# Tuning a nanobody against a Toprim domain protein

The target is a Toprim domain-containing protein from Planococcaceae: MHAVLVVEGKTDARAVRRVVHSNVAILQTYGTMSEYDIEQLLEPYESEPLFTMFDRDRTGDRLRAQCDALFFEAVHLVPPEPNVEVAETPPDVLRLIVAPYYALRKKDWL

The starting nanobody, numbered sequentially along its chain: EVQLVESGGGVVQPGGSLRLSCVASRIDFSSNIMAWYRQTPGNQRDWLATILVDGDAFYADSVKGRFTVSRDNAKNTVYLQMNSLRPEDTALYYCRDSSYNYWGQGTLVTVSS

This is the structural model for those sequences.
């Protein structure tokens, strides 16, 4: 397993699955979760590189802040403007966000 | 190239105060969450505070009540006001644009008599 990528929901997971390595574990928060719930979700993966990709909005910002509080160096990947929702961000944009991170990217499209 | 530049570090006595600044260039960070971290030699970086776009802020327990993060979006600047400083606050302080995962080079804070 290369890394963990946390997203809000099922449509986000479907979108990012297309652009990350097959060994990346994609986990869903199902919208906003308590700190306890996020901690329990991620406990099995505490030694793995942690990435997030949440929407560019207030809910996503709060989830990122919660992950900051629970994990030292979680890497947040945010849809660049004008994109707001991860699920509606074009795949080629998602690939560009992921490309700098060896633990996430598909090796052969560099 | 995006750059984050921290400043305001220095030497201060225990119980003193210091205000750090972090100025961003080549991005408009007004739509990004920003964070402060610190690091001592041989250790991982410790998260201290995160500030949301609208100014809501979250703090590590170790600094809650002593440190205040704020932002001035017009100046592309985030601040860390540090009060009641202790020797254990001695560290290299980094700002981070958490929305795009950019880090500054750090500014050194030394708390000693």

All structures and binding effects here are computed estimates that only experiments could confirm.

1. With L52I/S98G introduced, the binder's predicted affinity for the target fell. In the starting design, Leu52 in CDR2 lay against the target's Asp61, and Ser98 in CDR3 just brushed its Asp68 and His76. The variant had no reliable pose. Isoleucine branches closer to the backbone than leucine, and glycine loosens a loop, so either mutation could have disturbed the fit.

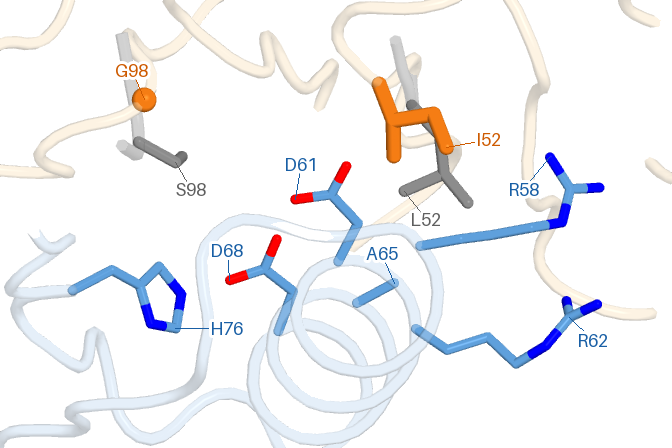
L52I/S98G near the target's Asp61, Asp68 and His76, with old side chains in gray, new ones in orange and target residues in blue. Here and below, any dashes link polar atoms that lie close in one sampled model; the text follows the consensus of the predictions, so the two can differ.

2. The expected effect of A35G/N101K on affinity was detrimental. The binder's Ala35 in CDR1 had only grazed the target's Asp68, while Asn101 in CDR3 rested on the target's Val75. Glycine may have weakened the binder's strand, or a long, charged lysine may have suited that valine poorly. With no convincing placement for the variant, these remained guesses.

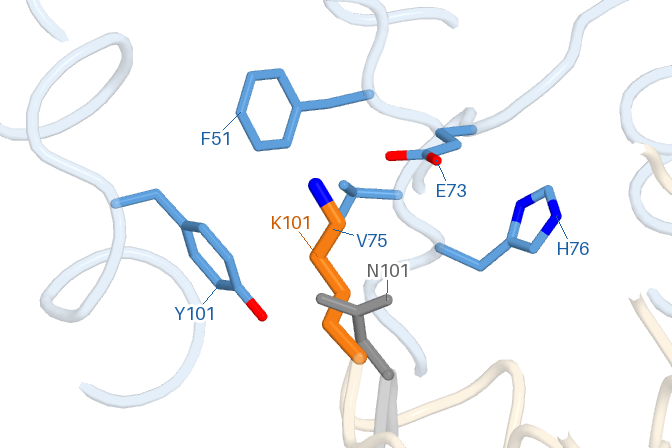
N101K, laid onto the earlier design's pose, near the target's Val75 and His76.

3. Think of D54Y as a downgrade to predicted binding. Asp54 in CDR2 had formed a salt bridge with the target's Arg58, and the tyrosine variant could not be placed with confidence. Losing that charge pair was the likely cost, and the starting design remained the current lead.

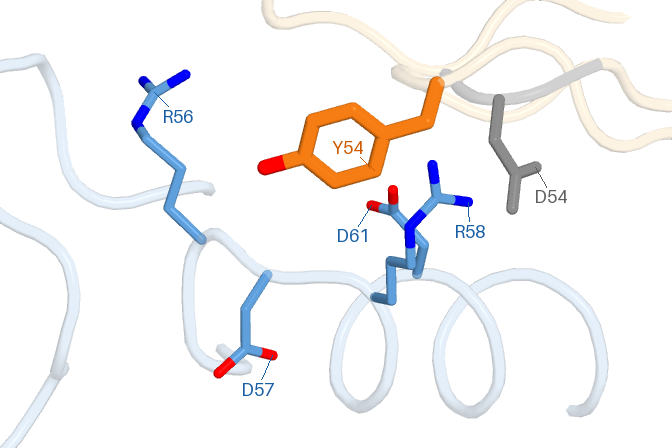
D54Y beside the target's Arg58 and Asp61.

4. Modelled affinity dropped with S31F. Ser31 in CDR1 had a backbone hydrogen bond with the target's Arg56 and another hydrogen bond with its Glu81. The variant's pose was uncertain, but a large, nonpolar ring was plausibly a poor match for this charged edge of the site.

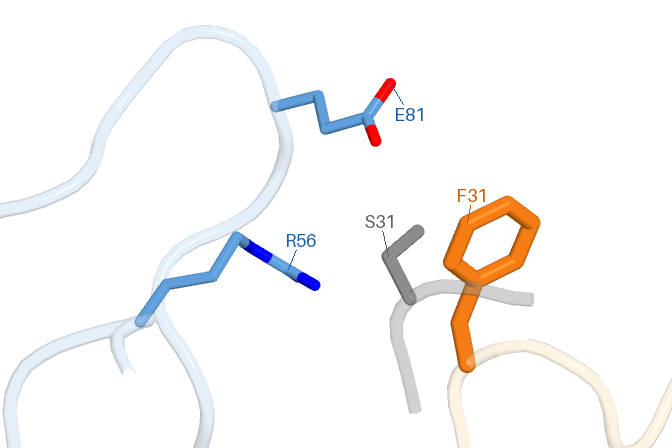
S31F with the target's Arg56 and Glu81.

5. The predicted effect of S98V was strongly beneficial, and this variant became the current lead. Where serine had hardly reached the target's Asp68 and His76, valine packed against both, probably filling space that had been left open.

The surroundings shifted too. The binder's Tyr37 gained a hydrogen bond to the backbone of the target's Asp68, its Arg96 packed on that same residue, and its Trp103 met the target's Phe72. In exchange, the binder's Ser31, Trp47 and Thr50 let go of the target's Glu81, Asp68 and Ala65, respectively.

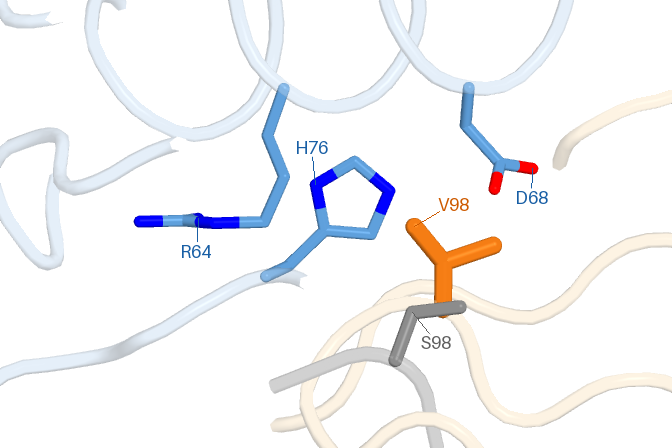
S98V among the target's Arg64, Asp68 and His76.

6. A35T/L52T/S99G amounted to a major downgrade in computed binding. All three binder positions had been making only light contact: Ala35 with the target's Asp68, Leu52 with its Asp61, Arg62 and Ala65, and Ser99 with its Arg64, His76 and Val78. No dependable pose emerged, and those faint contacts did not explain so large a loss.

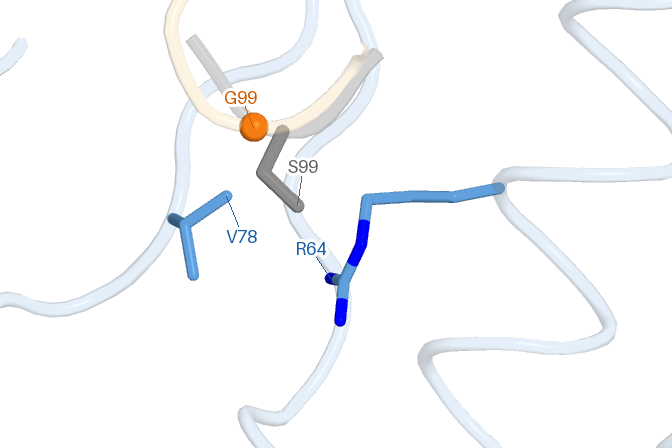
S99G near the target's Arg64 and Val78.

7. With I33L/L52F/F58N introduced, predicted affinity rose, and all three mutations were carried into the current lead. Leu33 in CDR1 kept isoleucine's contacts with the target's Asp61 and Arg64 and added Ala65. Phe52 settled onto the target's Asp61, Arg62 and Ala65, which leucine had only skimmed, while Asn58 in CDR2 largely gave up the old ring's contact with Arg62.

In effect, an aromatic ring moved to a spot where it covered more of the target's helix. Even charged residues have carbon stems that a ring can lie against. That may explain the gain, though the mutations were made together.

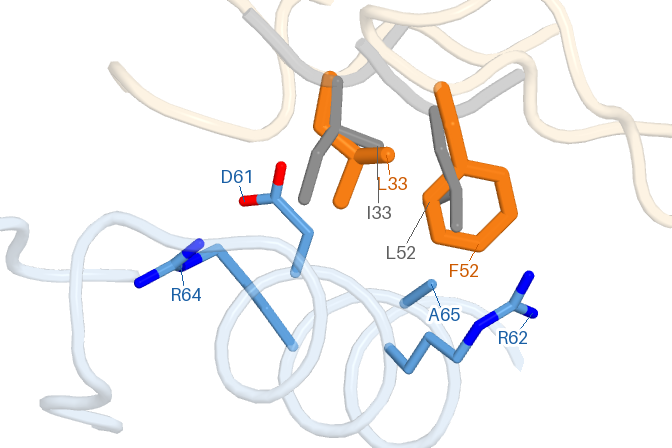
I33L and L52F against the target's Asp61, Arg62, Arg64 and Ala65.

8. The computed effect of D56N/V98Q was severely detrimental. Asp56 in CDR2 had made salt bridges with the target's Arg58 and Arg62, and the binder's Val98 had nestled against the target's Arg64, Asp68 and His76. The variant found no credible pose. It had lost both a complementary charge and a compact nonpolar side chain, and either might have been enough.

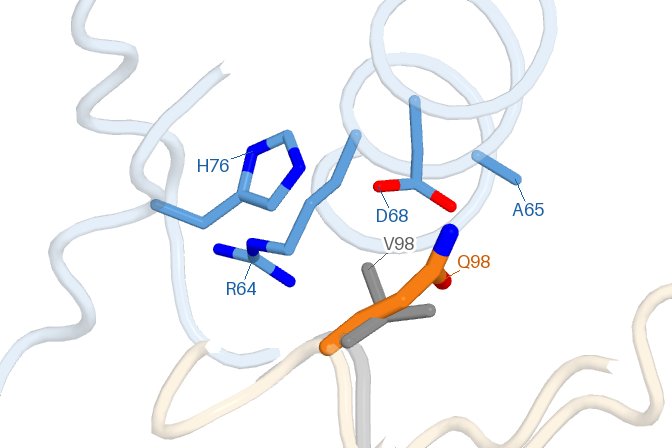
V98Q, laid onto the earlier design's pose, with the target's Arg64, Asp68 and His76.

9. Think of L33I/R96K as neutral for predicted binding, leaving the current lead unchanged. The binder's Ile33 touched the same target residues as leucine: Asp61, Arg64 and Ala65. In CDR3, Lys96 kept arginine's salt bridge with the target's Asp68, but lost the packing on that residue and a hydrogen bond to the backbone of the target's Ala74.

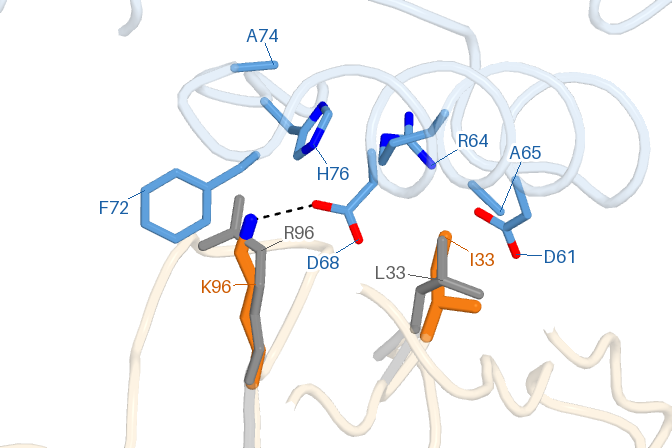
L33I/R96K with the target's Asp61, Arg64, Ala65, Asp68 and Ala74.

10. With V53R in place, modelled affinity held steady. Val53 in CDR2 had scarcely touched the target's Asp61, and arginine formed a salt bridge with it. An exposed charge pair can cost about as much in lost water contacts and side-chain freedom as it returns, which may be what happened here. The mutation was not kept.

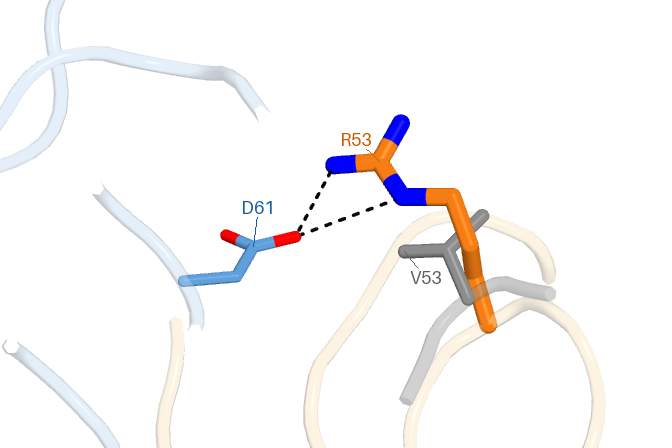
V53R next to the target's Asp61.

11. The expected effect of L33N was a heavy loss of affinity. The binder's Asn33 hydrogen-bonded to the target's Asp61 and still packed on it, but no longer covered Arg64 or Ala65. Elsewhere, the binder's Val98 lost contact with the target's His76, while its Asp54 gained a salt bridge with the target's Arg62. The new polar contacts apparently could not replace nonpolar packing along the helix.

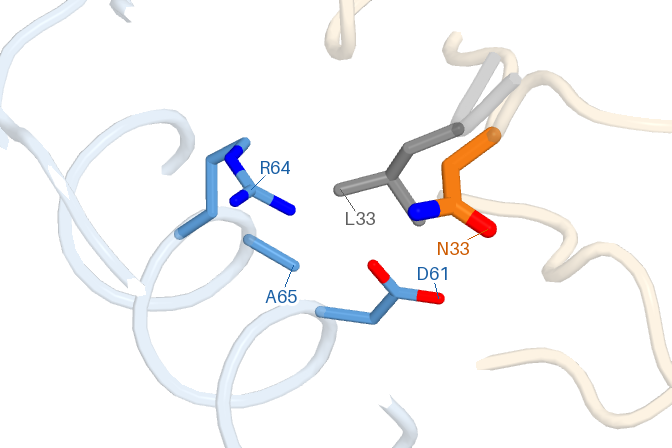
L33N facing the target's Asp61, Arg64 and Ala65.

12. R96K on its own was a neutral mutation for computed binding, and arginine stayed. Once again, lysine retained only the salt bridge with the target's Asp68, suggesting that the positive charge mattered more than arginine's extra contacts. Read alongside variant 9, this also implied that leucine and isoleucine were about equally good at binder position 33.

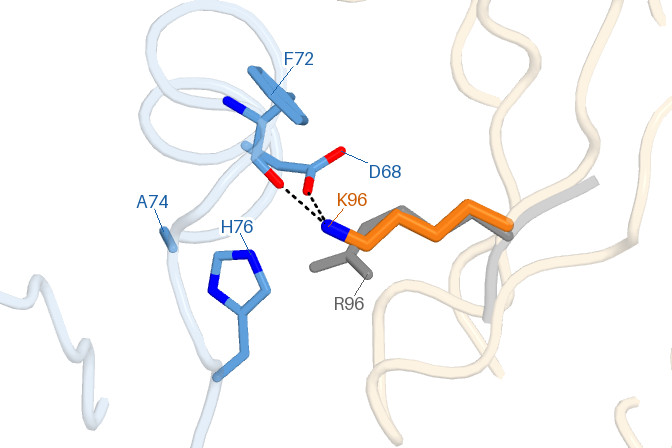
R96K near the target's Asp68 and Ala74.

13. With F52I/N58I introduced, predicted affinity fell steeply. The binder's Phe52 had spanned the target's Asp61, Arg62 and Ala65, whereas isoleucine reached only Arg62. The binder's Ile58 picked up Ala65 in place of asparagine's faint touch on Arg62, and its Asn101 slipped off the target's His76. Losing the broad ring was a plausible cause, although it was not tested separately.

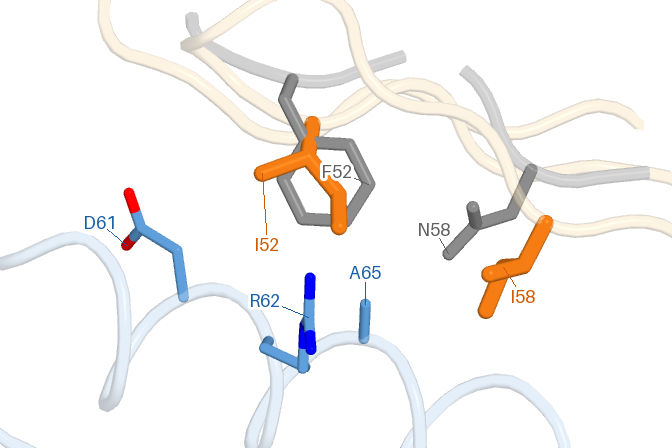
F52I/N58I along the target's Asp61, Arg62 and Ala65.

14. The modelled effect of S99N/Y100R was beneficial, and both CDR3 mutations joined the current lead. Ser99 had only brushed the target's His76 and Val78, while the larger asparagine packed on Val78. The binder's Tyr100 no longer had the hydrogen bond to the target's Arg56 seen at the start, and neither it nor arginine held a stable contact. Position 99 showed the visible change, but a contribution from Arg100 could not be excluded.

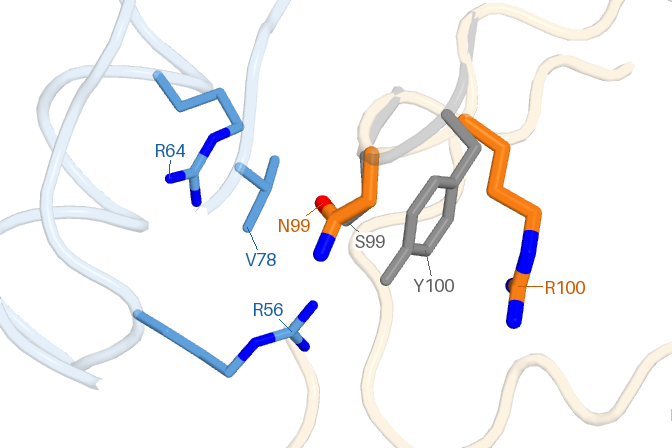
S99N/Y100R near the target's Arg56, Arg64 and Val78.

15. Think of F52L/V98Y/N101Q as a steep downgrade to predicted binding. It shrank the binder's ring over the target's Asp61, Arg62 and Ala65, and put a bulky tyrosine where valine had fitted against the target's Arg64, Asp68 and His76. It also lengthened the binder's Asn101, which had packed on the target's Val75 and His76 and hydrogen-bonded to the His76 backbone. No trustworthy pose resulted, and the blame could not be divided.

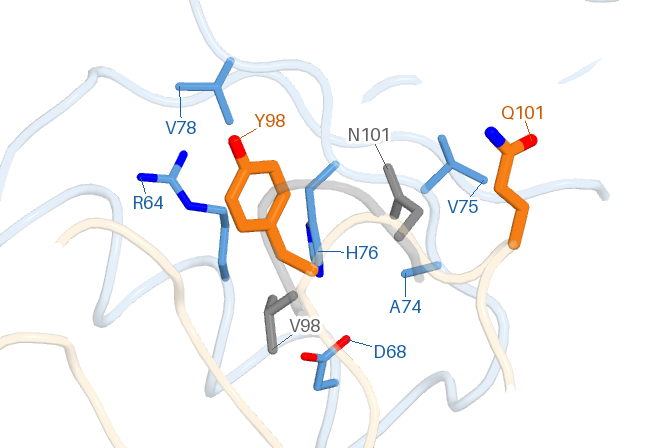
V98Y and N101Q with the target's Arg64, Asp68, Val75 and His76.

16. Computed affinity declined with N99E. The binder's Glu99 kept the packing on the target's Val78 and formed a salt bridge with its Arg64, and the binder's Arg96 regained packing on the target's Asp68. However, the new carboxylate also sat close to the target's Asp61. Repulsion between those like charges probably outweighed the gains.

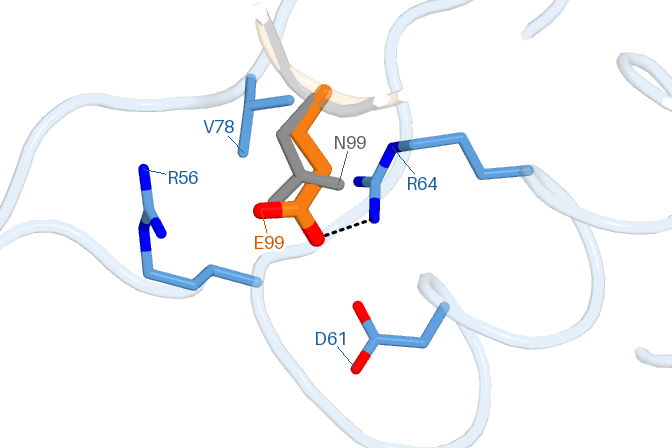
N99E among the target's Asp61, Arg64 and Val78.

17. The expected effect of D54Y on the current lead was negligible, and it was not adopted. By now the binder's Asp54 made only glancing contact with the target's Arg58, as did tyrosine. The same mutation had lowered predicted affinity in variant 3, when there was a salt bridge to lose. The cost of a mutation seemed to depend on the job the residue was doing at the time.

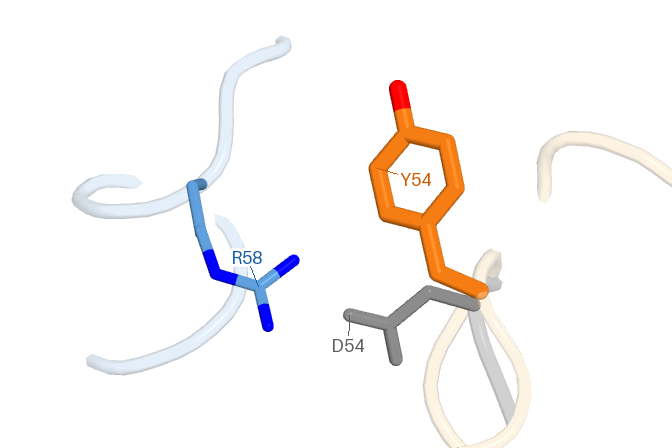
D54Y near the target's Arg58.

18. T50I/R96A/V98I came out as a large downgrade to modelled binding. Thr50 in CDR2 had hardly touched the target's Ala65, but the binder's Arg96 had engaged the target's Asp68 and Ala74, and its Val98 had packed on the target's Arg64, Asp68 and His76. The variant could not be positioned reliably. Unlike lysine, alanine cannot make the salt bridge, so R96A was a natural suspect, though either isoleucine might have caused crowding.

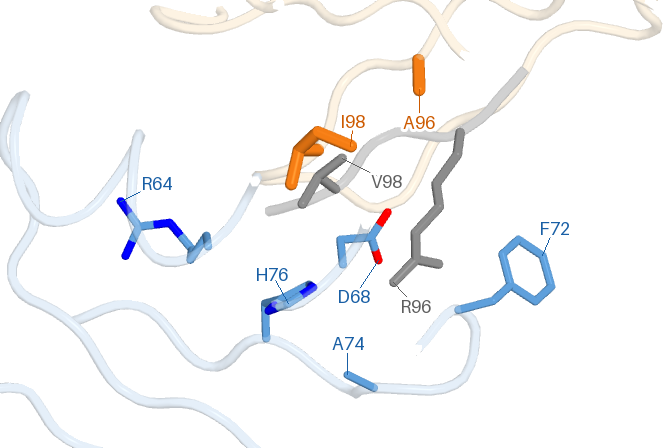
R96A and V98I with the target's Arg64, Asp68, Ala74 and His76.

19. With N101R introduced, predicted affinity fell sharply. Arginine stayed on the target's Val75 and hydrogen-bonded to the target's Tyr101, but lost asparagine's packing and backbone hydrogen bond at the target's His76. The binder's Arg96 also lost its bond to the target's Ala74, and its Val98 came away from His76. The short amide had apparently helped hold CDR3 against the target's strand.

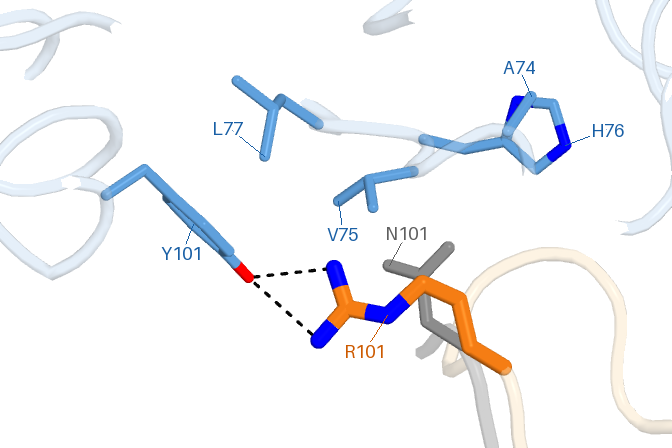
N101R near the target's Val75, His76 and Tyr101.

The best design overall was variant 14, carrying I33L/L52F/F58N/S98V/S99N/Y100R. It had a confidently modelled interface and far better predicted binding than the start.

Its sequence: EVQLVESGGGVVQPGGSLRLSCVASRIDFSSNLMAWYRQTPGNQRDWLATIFVDGDANYADSVKGRFTVSRDNAKNTVYLQMNSLRPEDTALYYCRDVNRNYWGQGTLVTVSS

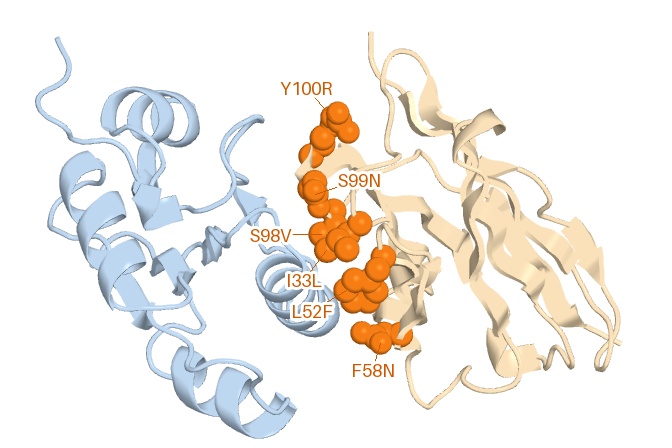
The final complex, with the target in pale blue, the binder in pale orange and the side chains that differ from the start as orange spheres.

What does this target want from a binder? The predictions favor close nonpolar packing along its helix from Asp61 to Asp68. That means leucine or isoleucine at binder position 33, probably phenylalanine at 52, and valine at 98, the clearest single gain. Beside the helix, they favor Asn101 against the target's Val75 and His76, and an uncharged residue such as Asn99 on its Val78.

The favored designs also kept a positive charge at binder position 96, arginine or lysine, for the target's Asp68, and Asp56 for its Arg58. The binder's framework completed the interface, with Tyr37 hydrogen-bonding to the target's Asp68, Trp47 on its Ala69, and Tyr37, Gln44 and Arg45 around its Phe72.

The predictions argue against asparagine at binder position 33, an acid at 99 and a long basic side chain at 101. Shrinking Phe52 or replacing Val98 also looks risky, although both were tried only alongside other mutations. A new salt bridge or hydrogen bond was no guarantee of a computed gain, especially when it came at the expense of packing.